# Seeking a tighter nanobody for an archaeal thioredoxin family protein

The target is a thioredoxin family protein from a Thermoplasmata archaeon.

Target sequence: MEKWGAEAFQGNRLDRPGDWGICFLADWCPFCRAYVRVFKKLDGAAPFPLAIADVTDLDSPLWDSFHIDVVPTLVAFRDGKAIWRKDGERMVGLTARDLDELRKALAR

Starting nanobody, numbered sequentially along the chain: QVQLVESGGGLVQVGGSLRLSCVVSGSYFSDSDMGWYRQAPGKRREMVADIEYDGTTSYAGSVKGRFTISRDNAKKTSYLQMNNVKPEDTGVYYCRLDLFDEYWGQGTQVTVSS

Predicted structure:
């Protein structure tokens, strides 16, 4: 699974064609550390590639470009455009169900 | 910066025992999966044992029943207890840590002599 910084994006767009499931993660966040193993287990099983957008650096422009308030945050991209998004819930984060919703969003 | 330092390698007689240690710094050790791999000359690096963050273990068939992997989260250390060693256990043993990224130690040589 690839891990990207701000260099993979132009503003709020992914600089890659096709369908992507991308999770914005920071290593200092306990919910991100718990979720990354769930997210990695679906690599190769999803009908589209997955990647991690690393926002560990609080100075990363991705915080502003995507208006991120809470990590982890899961986003579906199609041809560079974010078409679906789920922000992690406080005290909960994200779950495997959120990956299922991402798959449904990209199935359209 | 994440560092993994293996120790405990050396010469051991067939049927003997050896304990390898891997001390980790600069990581969220308790959330990480740990493993031990080995590489003999001219062969691919192979898995020996894995221990997940929750203590779940798995072993290569060739070492099951002879080797035991364990972890001590307070000391940020992973251990490989090697019992009843065989000549085919000779190789360089590498510690592995996996969370966001995969990290490897420098390796420690284990040589089984008859």
């Amino acid at each position: 699974m690839e891990k990207w910084g701000a260099e993979a994006f132009q503003g709020n767009r992914l600089d890659r064609p096709g369908d992507w499931g991308i999770c914005f993660l920071a290593d200092w966040c306990p919910f991100c550390r718990a979720y990354v193993r769930v997210f990695k287990k679906l690599d190769g099983a999803a009908p589209f590639p997955l990647a991690i957008a690393d926002v560990t650096d609080l100075d990363s422009p991705l915080w502003d470009s995507f208006h991120i308030d809470v990590v982890p945050t899961l986003v579906a991209f199609r041809d560079g455009k974010a078409i679906w998004r789920k922000d992690g819930e406080r005290m909960v984060g994200l779950t495997a169900r959120d990956l299922d919703e991402l798959r449904k969003a990209l199935a359209r | 910066q994440v560092q993994l330092v293996e120790s405990g390698g050396g010469l051991v007689q067939v049927g003997g025992s050896l304990r390898l240690s891997c001390v980790v710094s600069g990581s969220y050790f308790s959330d990480s999966d740990m493993g031990w791999y080995r590489q003999a000359p001219g062969k691919r690096r192979e898995m020996v044992a894995d221990i997940e963050y929750d203590g779940t273990t798995s072993y290569a068939g060739s070492v099951k029943g002879r080797f035991t992997i364990s972890r001590d989260n307070a000391k940020k250390t992973s251990y490989l207890q090697m019992n009843n060693v065989k000549p085919e256990d000779t190789g360089v043993y590498y510690c592995r840590l996996d969370l966001f990224d995969e990290y490897w130690g420098q390796g420690t040589q284990v040589t089984v002599s008859s």

All structures and binding effects described here are computed, and only experiments could confirm them.

## 1. Binder positions 33 and 100

Together, p.Asp33Gln in CDR1 and p.Phe100Trp in CDR3 are predicted to stabilize the complex. The starting nanobody has no reliable placement on the target. Now its Gln33 rests against target Arg37, while Trp100 lies against target Lys3, Leu25, Ala26, Asp27 and Asp54 and makes a backbone hydrogen bond to Lys3. The broad indole ring may supply an anchor, though either mutation could be responsible. This design becomes the reference, the best so far, on which further mutations are made.

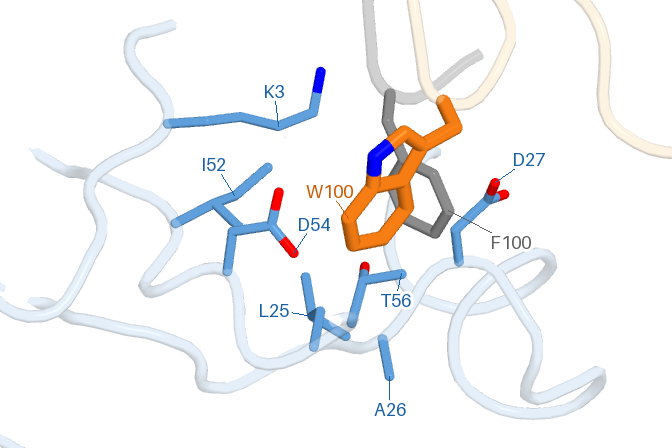
Binder p.Phe100Trp near target Lys3, Leu25, Asp27 and Asp54, with the old side chain gray, the new one orange and target residues blue. The close-ups each come from a single predicted structure, whose polar contacts are dashed; the description keeps to bonds found in a majority of the models.

## 2. Binder position 99

With p.Leu99Gly in CDR3, the modelled interaction is essentially unchanged. Glycine keeps the backbone hydrogen bond to target Lys40, which needs no side chain, and binder Phe29 replaces Tyr28 against target Arg33. The leucine side chain apparently contributes little here. The reference stays as it is.

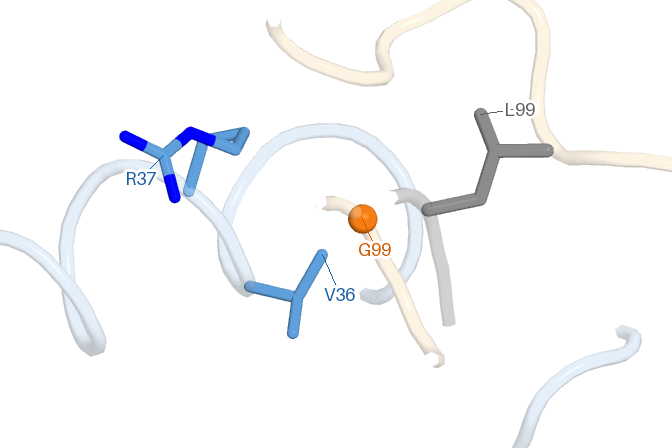
Binder p.Leu99Gly near target Val36 and Arg37.

## 3. Binder positions 28 and 101

Combining p.Tyr28Phe in CDR1 with p.Asp101Phe in CDR3 is predicted to destabilize the complex greatly. In the reference, Tyr28 leans on target Arg33 and Asp101 forms a salt bridge with target Lys3; the mutant cannot be placed reliably. Losing the charge pair seems more disruptive than losing a hydroxyl, but the effects are not separated. Neither mutation is kept.

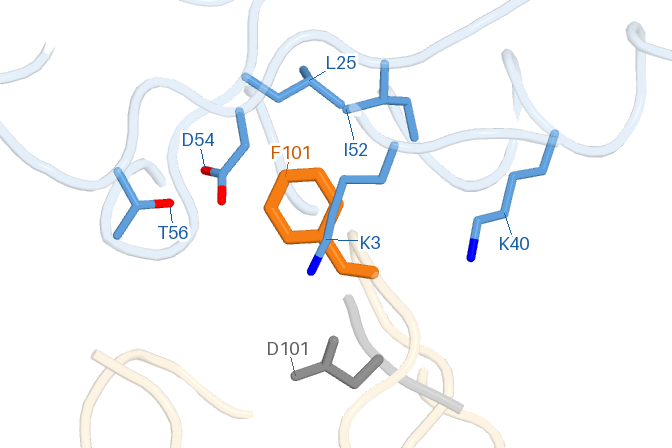
Binder p.Asp101Phe near target Lys3, Leu25 and Lys40.

## 4. Binder position 99

The modelled interaction gets weaker with p.Leu99Tyr. Leucine's backbone hydrogen-bonds to target Lys40, whereas the tyrosine design has no dependable binding position, leaving no contacts to explain the loss. Leu99 stays.

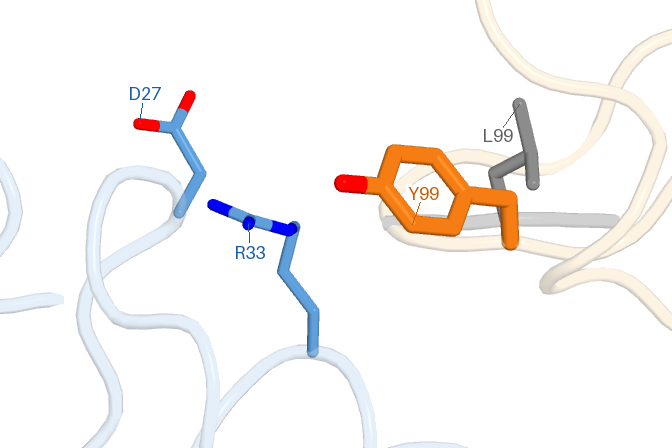
Binder p.Leu99Tyr near target Asp27 and Arg33.

## 5. Binder positions 52 and 100

Pairing p.Glu52Thr in CDR2 with p.Trp100Ile makes the modelled interaction much weaker. The reference's Glu52 forms a salt bridge with target Arg37 and touches Lys41, while Trp100 covers the patch around target Leu25. Threonine has no charge and isoleucine no broad ring, so either could explain why a well-defined binding mode disappears. Both are discarded.

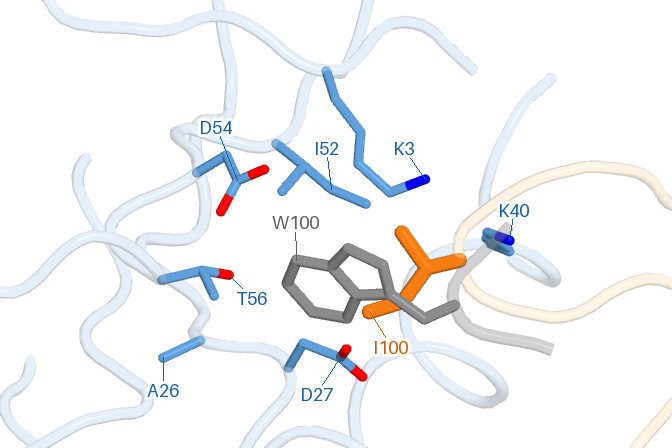
Binder p.Trp100Ile, overlaid on the reference pose, near target Lys3, Ala26, Asp27 and Asp54.

## 6. Binder position 31

The CDR1 mutation p.Asp31Glu is predicted to stabilize the complex. Aspartate sits against target Ala34, while the longer glutamate only grazes target Arg33, Ala34 and Arg37. The clearer gains are in CDR2, where Tyr53 meets target Arg37 and Val38, and binder Asp54 forms a salt bridge with target Lys41. The benefit may therefore be indirect, with the nanobody settling better along this basic, helical surface. This design is the new reference.

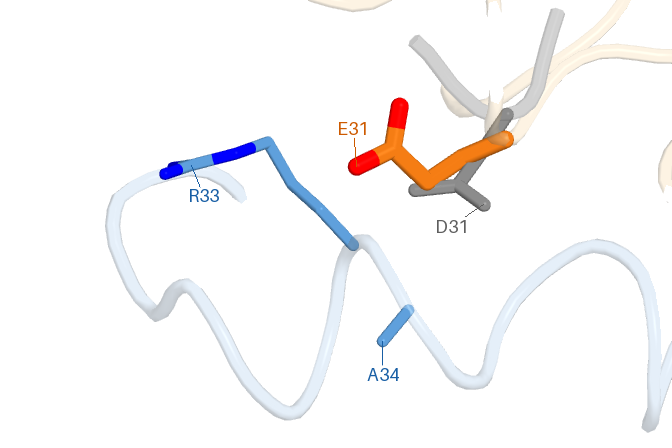
Binder p.Asp31Glu near target Arg33 and Ala34.

## 7. Binder positions 53 and 100

A large destabilization is predicted for p.Tyr53Trp in CDR2 with p.Trp100Asn. The reference uses Tyr53 against target Arg37 and Val38, and Trp100 against the Leu25 patch; the mutant finds no convincing orientation. Small, polar asparagine is probably a poor substitute for the indole, although extra bulk at 53 could also interfere. The reference stands.

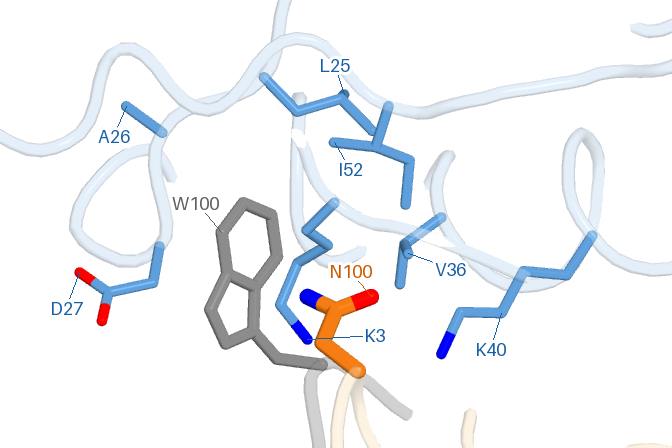
Binder p.Trp100Asn, overlaid on the reference pose, near target Lys3, Leu25, Ala26 and Asp27.

## 8. Binder positions 53 and 100

With p.Tyr53His and p.Trp100Phe, the modelled interaction gets weaker. His53 hydrogen-bonds to target Arg37 but loses Val38. Phe100 keeps target Leu25, Ala26 and Asp27, but leaves Lys3 and Asp54 for Cys32, Arg33 and Val36, and its backbone bond moves to Lys40.

Elsewhere, binder Glu31 gains a salt bridge with target Arg33, Glu52 switches its bridge from target Arg37 to Lys41, and binder Gln33 loses Arg37. The smaller rings seem to support a shifted, less favorable fit, and neither is kept.

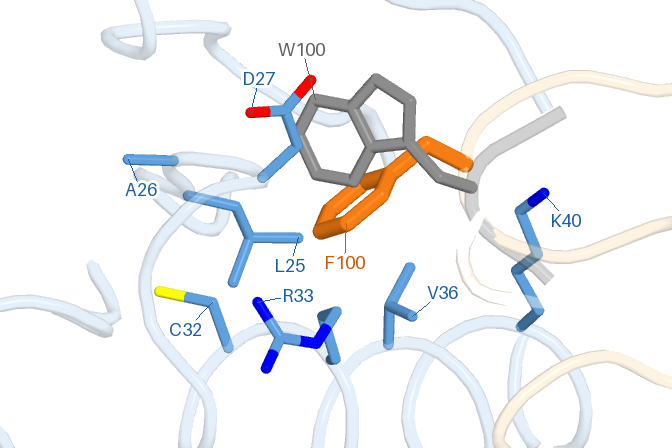
Binder p.Trp100Phe near target Leu25, Asp27, Cys32, Arg33 and Val36.

## 9. Binder positions 54 and 99

Introducing p.Asp54Glu in CDR2 alongside p.Leu99Phe is predicted to destabilize the complex severely. Leu99 touches target Val36 in the current reference; phenylalanine adds Arg33 and keeps the backbone bond to Lys40. However, Glu54 loses aspartate's salt bridge with target Lys41, and binder Tyr28 and Tyr53 lose their contacts. Conserving a charge does not guarantee its pairing, though either mutation could drive the rearrangement. Both are dropped.

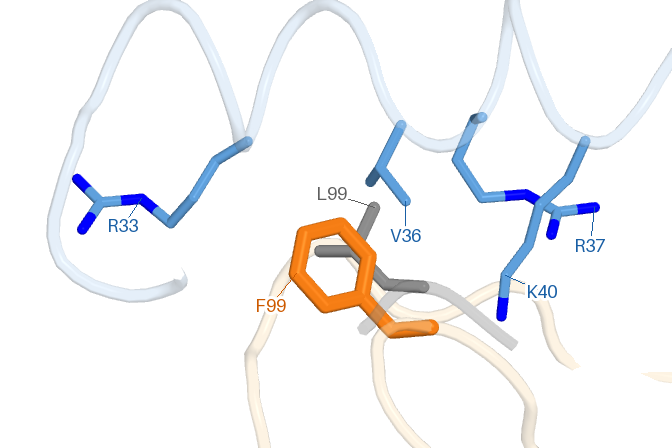
Binder p.Leu99Phe near target Arg33, Val36, Arg37 and Lys40.

## 10. Binder positions 28 and 31

The modelled interaction gets far weaker when CDR1 carries p.Tyr28Arg and p.Glu31Arg. Arg28 forms a salt bridge with target Asp27, but puts positive charge beside target Arg33, where tyrosine rested. Arg31 touches target Ala34, while binder Tyr53 and Asp54 lose their hold on the helix. Repulsion from this basic surface plausibly outweighs the new bridge. The reference is retained.

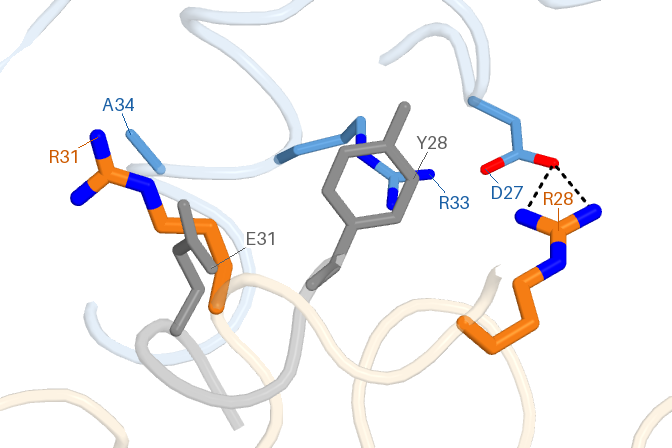
Binder p.Tyr28Arg and p.Glu31Arg near target Asp27, Arg33 and Ala34.

## 11. Binder positions 28 and 53

The pair p.Tyr28Lys and p.Tyr53Arg is predicted to destabilize the complex. Lys28 replaces tyrosine's contact with a like charge near target Arg33. Arg53 leaves target Arg37 and Val38 and merely brushes Arg33 and Ala34. Binder Glu31 gains a salt bridge with target Arg33, but binder Asp54 loses its bridge with Lys41. Added positive charge again looks ill suited to this surface, and both tyrosines stay.

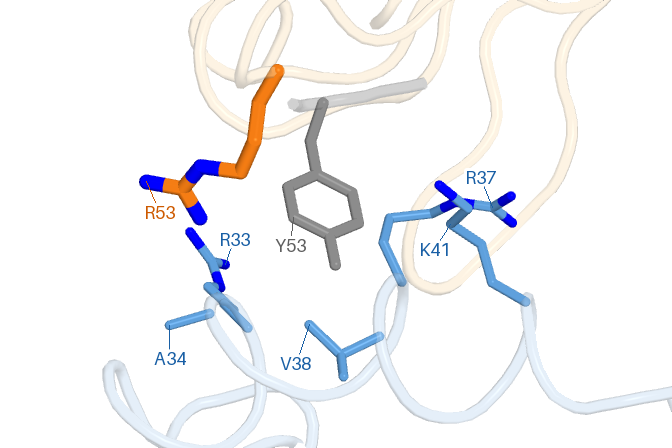
Binder p.Tyr53Arg near target Arg33, Ala34, Arg37 and Val38.

## 12. Binder positions 53 and 100

For p.Tyr53Trp with p.Trp100Ser, the modelled interaction is much weaker. No trustworthy arrangement replaces the contacts of Tyr53 with the target helix and Trp100 with the Leu25 patch. Serine offers very little surface for packing, but this design shares Trp53 with design 7, so position 100 cannot be blamed alone. Neither mutation carries forward.

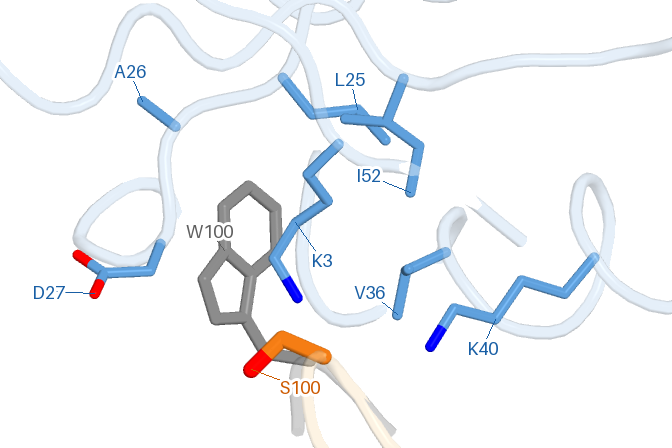
Binder p.Trp100Ser, overlaid on the reference pose, near target Lys3, Leu25, Ala26 and Asp27.

## 13. Binder positions 33 and 99

Making p.Gln33Trp and p.Leu99Ile together weakens the modelled interaction. Binder Trp33 keeps target Arg37 and adds Lys40, while Ile99 adds target Arg33 to leucine's contacts. Binder Glu31 and Asp50 gain salt bridges with target Arg33 and Lys41, respectively. Yet Tyr28 loses target Arg33, Glu52 loses Lys41 and Tyr53 loses Arg37. This mixed exchange does not clearly explain the result. The reference is unchanged.

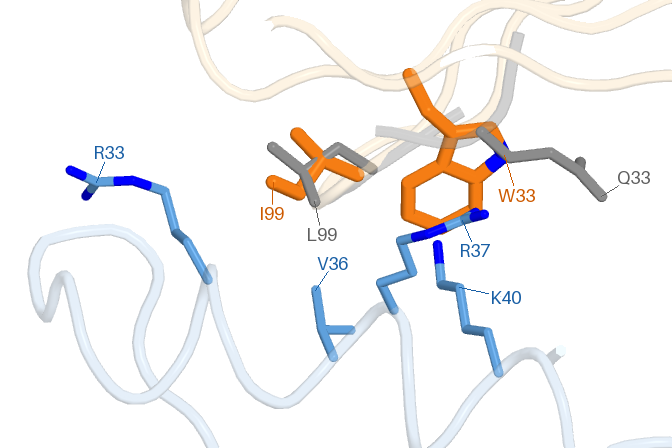
Binder p.Gln33Trp and p.Leu99Ile near target Arg33, Val36, Arg37 and Lys40.

## 14. Binder position 99

On its own, p.Leu99Trp is predicted to stabilize the complex. Tryptophan preserves leucine's contact with target Val36 and backbone bond to Lys40, extends to Asp27 and Arg33, and hydrogen-bonds to the Arg33 backbone. Neighboring Trp100 also gains target Val36 and a backbone bond to Lys40.

Since tyrosine is unfavorable in design 4, an aromatic ring alone seems insufficient. The indole's particular shape and hydrogen-bond donor may be what suit this site. This design becomes the reference.

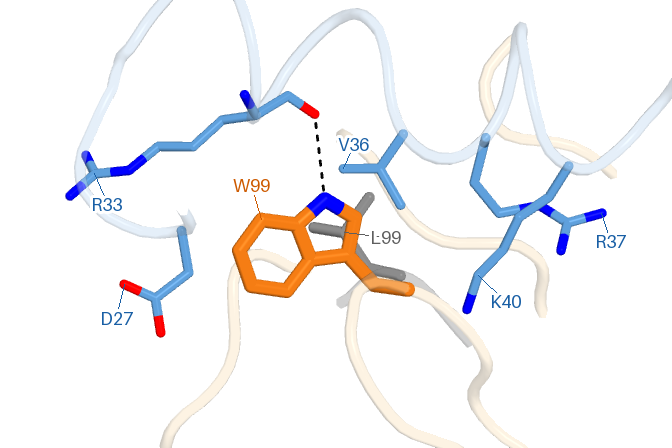
Binder p.Leu99Trp near target Asp27, Arg33, Val36 and Lys40.

## 15. Binder positions 55 and 58

The modelled interaction gets stronger with p.Gly55Asp and p.Ser58Asn in CDR2. Neither position touches the target consistently before or after, so contacts do not explain the gain. Longer-range attraction to the basic helix or a change in loop shape is possible, but speculative. Both mutations enter the reference.

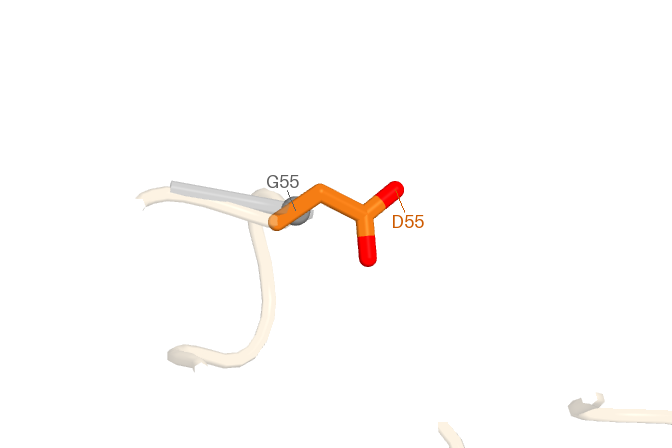
Binder p.Gly55Asp, with no target residue close enough to be drawn.

## 16. Binder position 98

The CDR3 mutation p.Asp98Asn is predicted to destabilize the complex sharply. Asp98 forms salt bridges with target Arg37 and Lys40, and with asparagine the nanobody can no longer be positioned reliably. Because the side chains are almost identical in size, this points to the negative charge as the key feature. Asp98 stays.

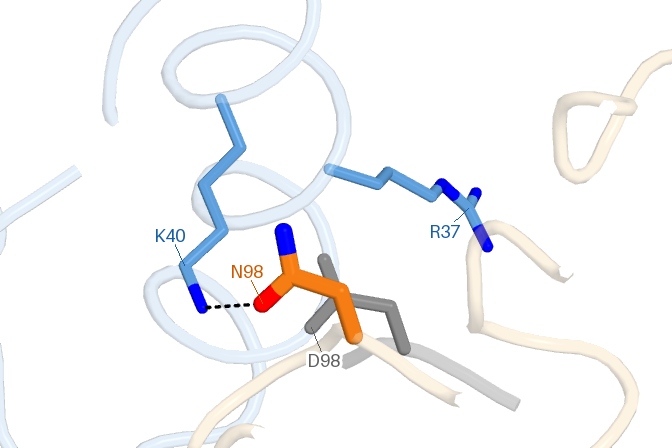
Binder p.Asp98Asn near target Arg37 and Lys40.

## 17. Binder positions 53 and 99

With p.Tyr53Glu and p.Trp99Tyr, the modelled interaction becomes far weaker. Glu53 gains salt bridges with target Arg37 and Lys41 but gives up Val38. Tyr99 keeps target Val36 and the hydrogen bonds to Arg33 and Lys40, and touches Arg37, but no longer lies against Asp27 or Arg33. Binder Glu31 and Gln33 also lose packing contacts, and Trp100 loses its bond to Lys40. The new charge pairs apparently cannot offset these losses, and neither mutation is kept.

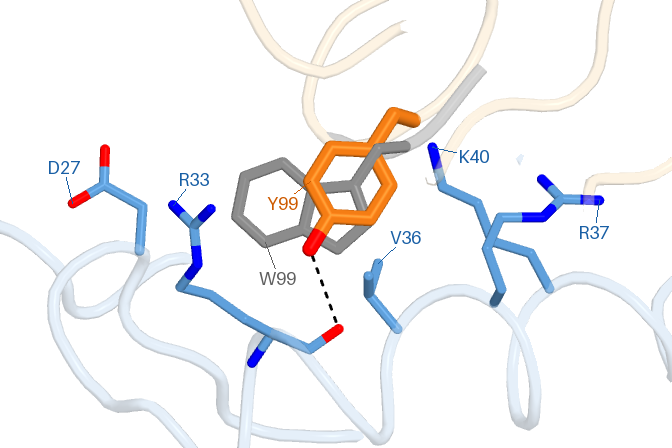
Binder p.Trp99Tyr near target Asp27, Arg33, Val36, Arg37 and Lys40.

## The resulting nanobody and what the target favors

Design 15 is the best overall, carrying p.Asp31Glu, p.Asp33Gln, p.Gly55Asp, p.Ser58Asn, p.Leu99Trp and p.Phe100Trp. Its modelled interaction is far stronger than that of the starting nanobody, though the interface is predicted with only moderate confidence.

Final sequence: QVQLVESGGGLVQVGGSLRLSCVVSGSYFSESQMGWYRQAPGKRREMVADIEYDDTTNYAGSVKGRFTISRDNAKKTSYLQMNNVKPEDTGVYYCRLDWWDEYWGQGTQVTVSS

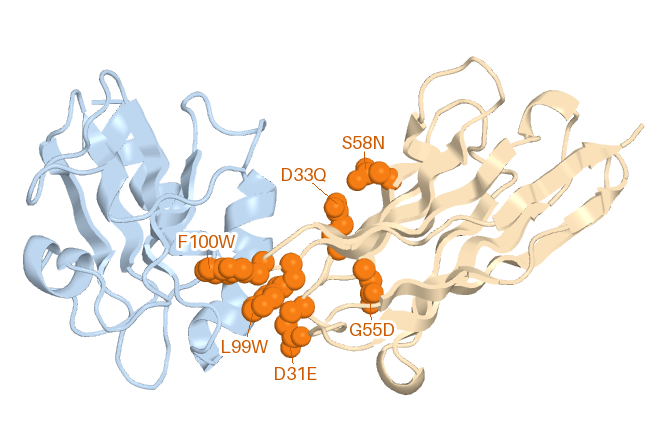
The whole final complex, with the target pale blue, the binder pale orange and side chains that differ from the start as orange spheres.

The predictions favor acidic side chains placed to meet the target's basic residues. The clearest case is binder Asp98, which pairs with target Arg37 and Lys40. Around it, binder Glu31 pairs with target Arg33, Glu52 with Arg37, Asp54 with Lys41 and Asp101 with Lys3.

They also favor adjacent tryptophans in CDR3, with Trp99 against target Asp27, Arg33 and Val36, and Trp100 across the patch around target Lys3 and Leu25. Evidence is more direct for Trp99, since position 100 is never mutated alone. Neutral side chains complete the contact with the target helix: binder Tyr28 on Arg33, Gln33 on Arg37, and Tyr53 on Arg37 and Val38. Binder Asp55 and Asn58 are favored as a pair, without a steady contact.

The predictions argue against neutralizing binder Asp98, adding positive charge at 28, 31 or 53, putting tyrosine at 99, or shrinking Trp100. They also disfavor designs that gain a salt bridge while giving up established aromatic packing.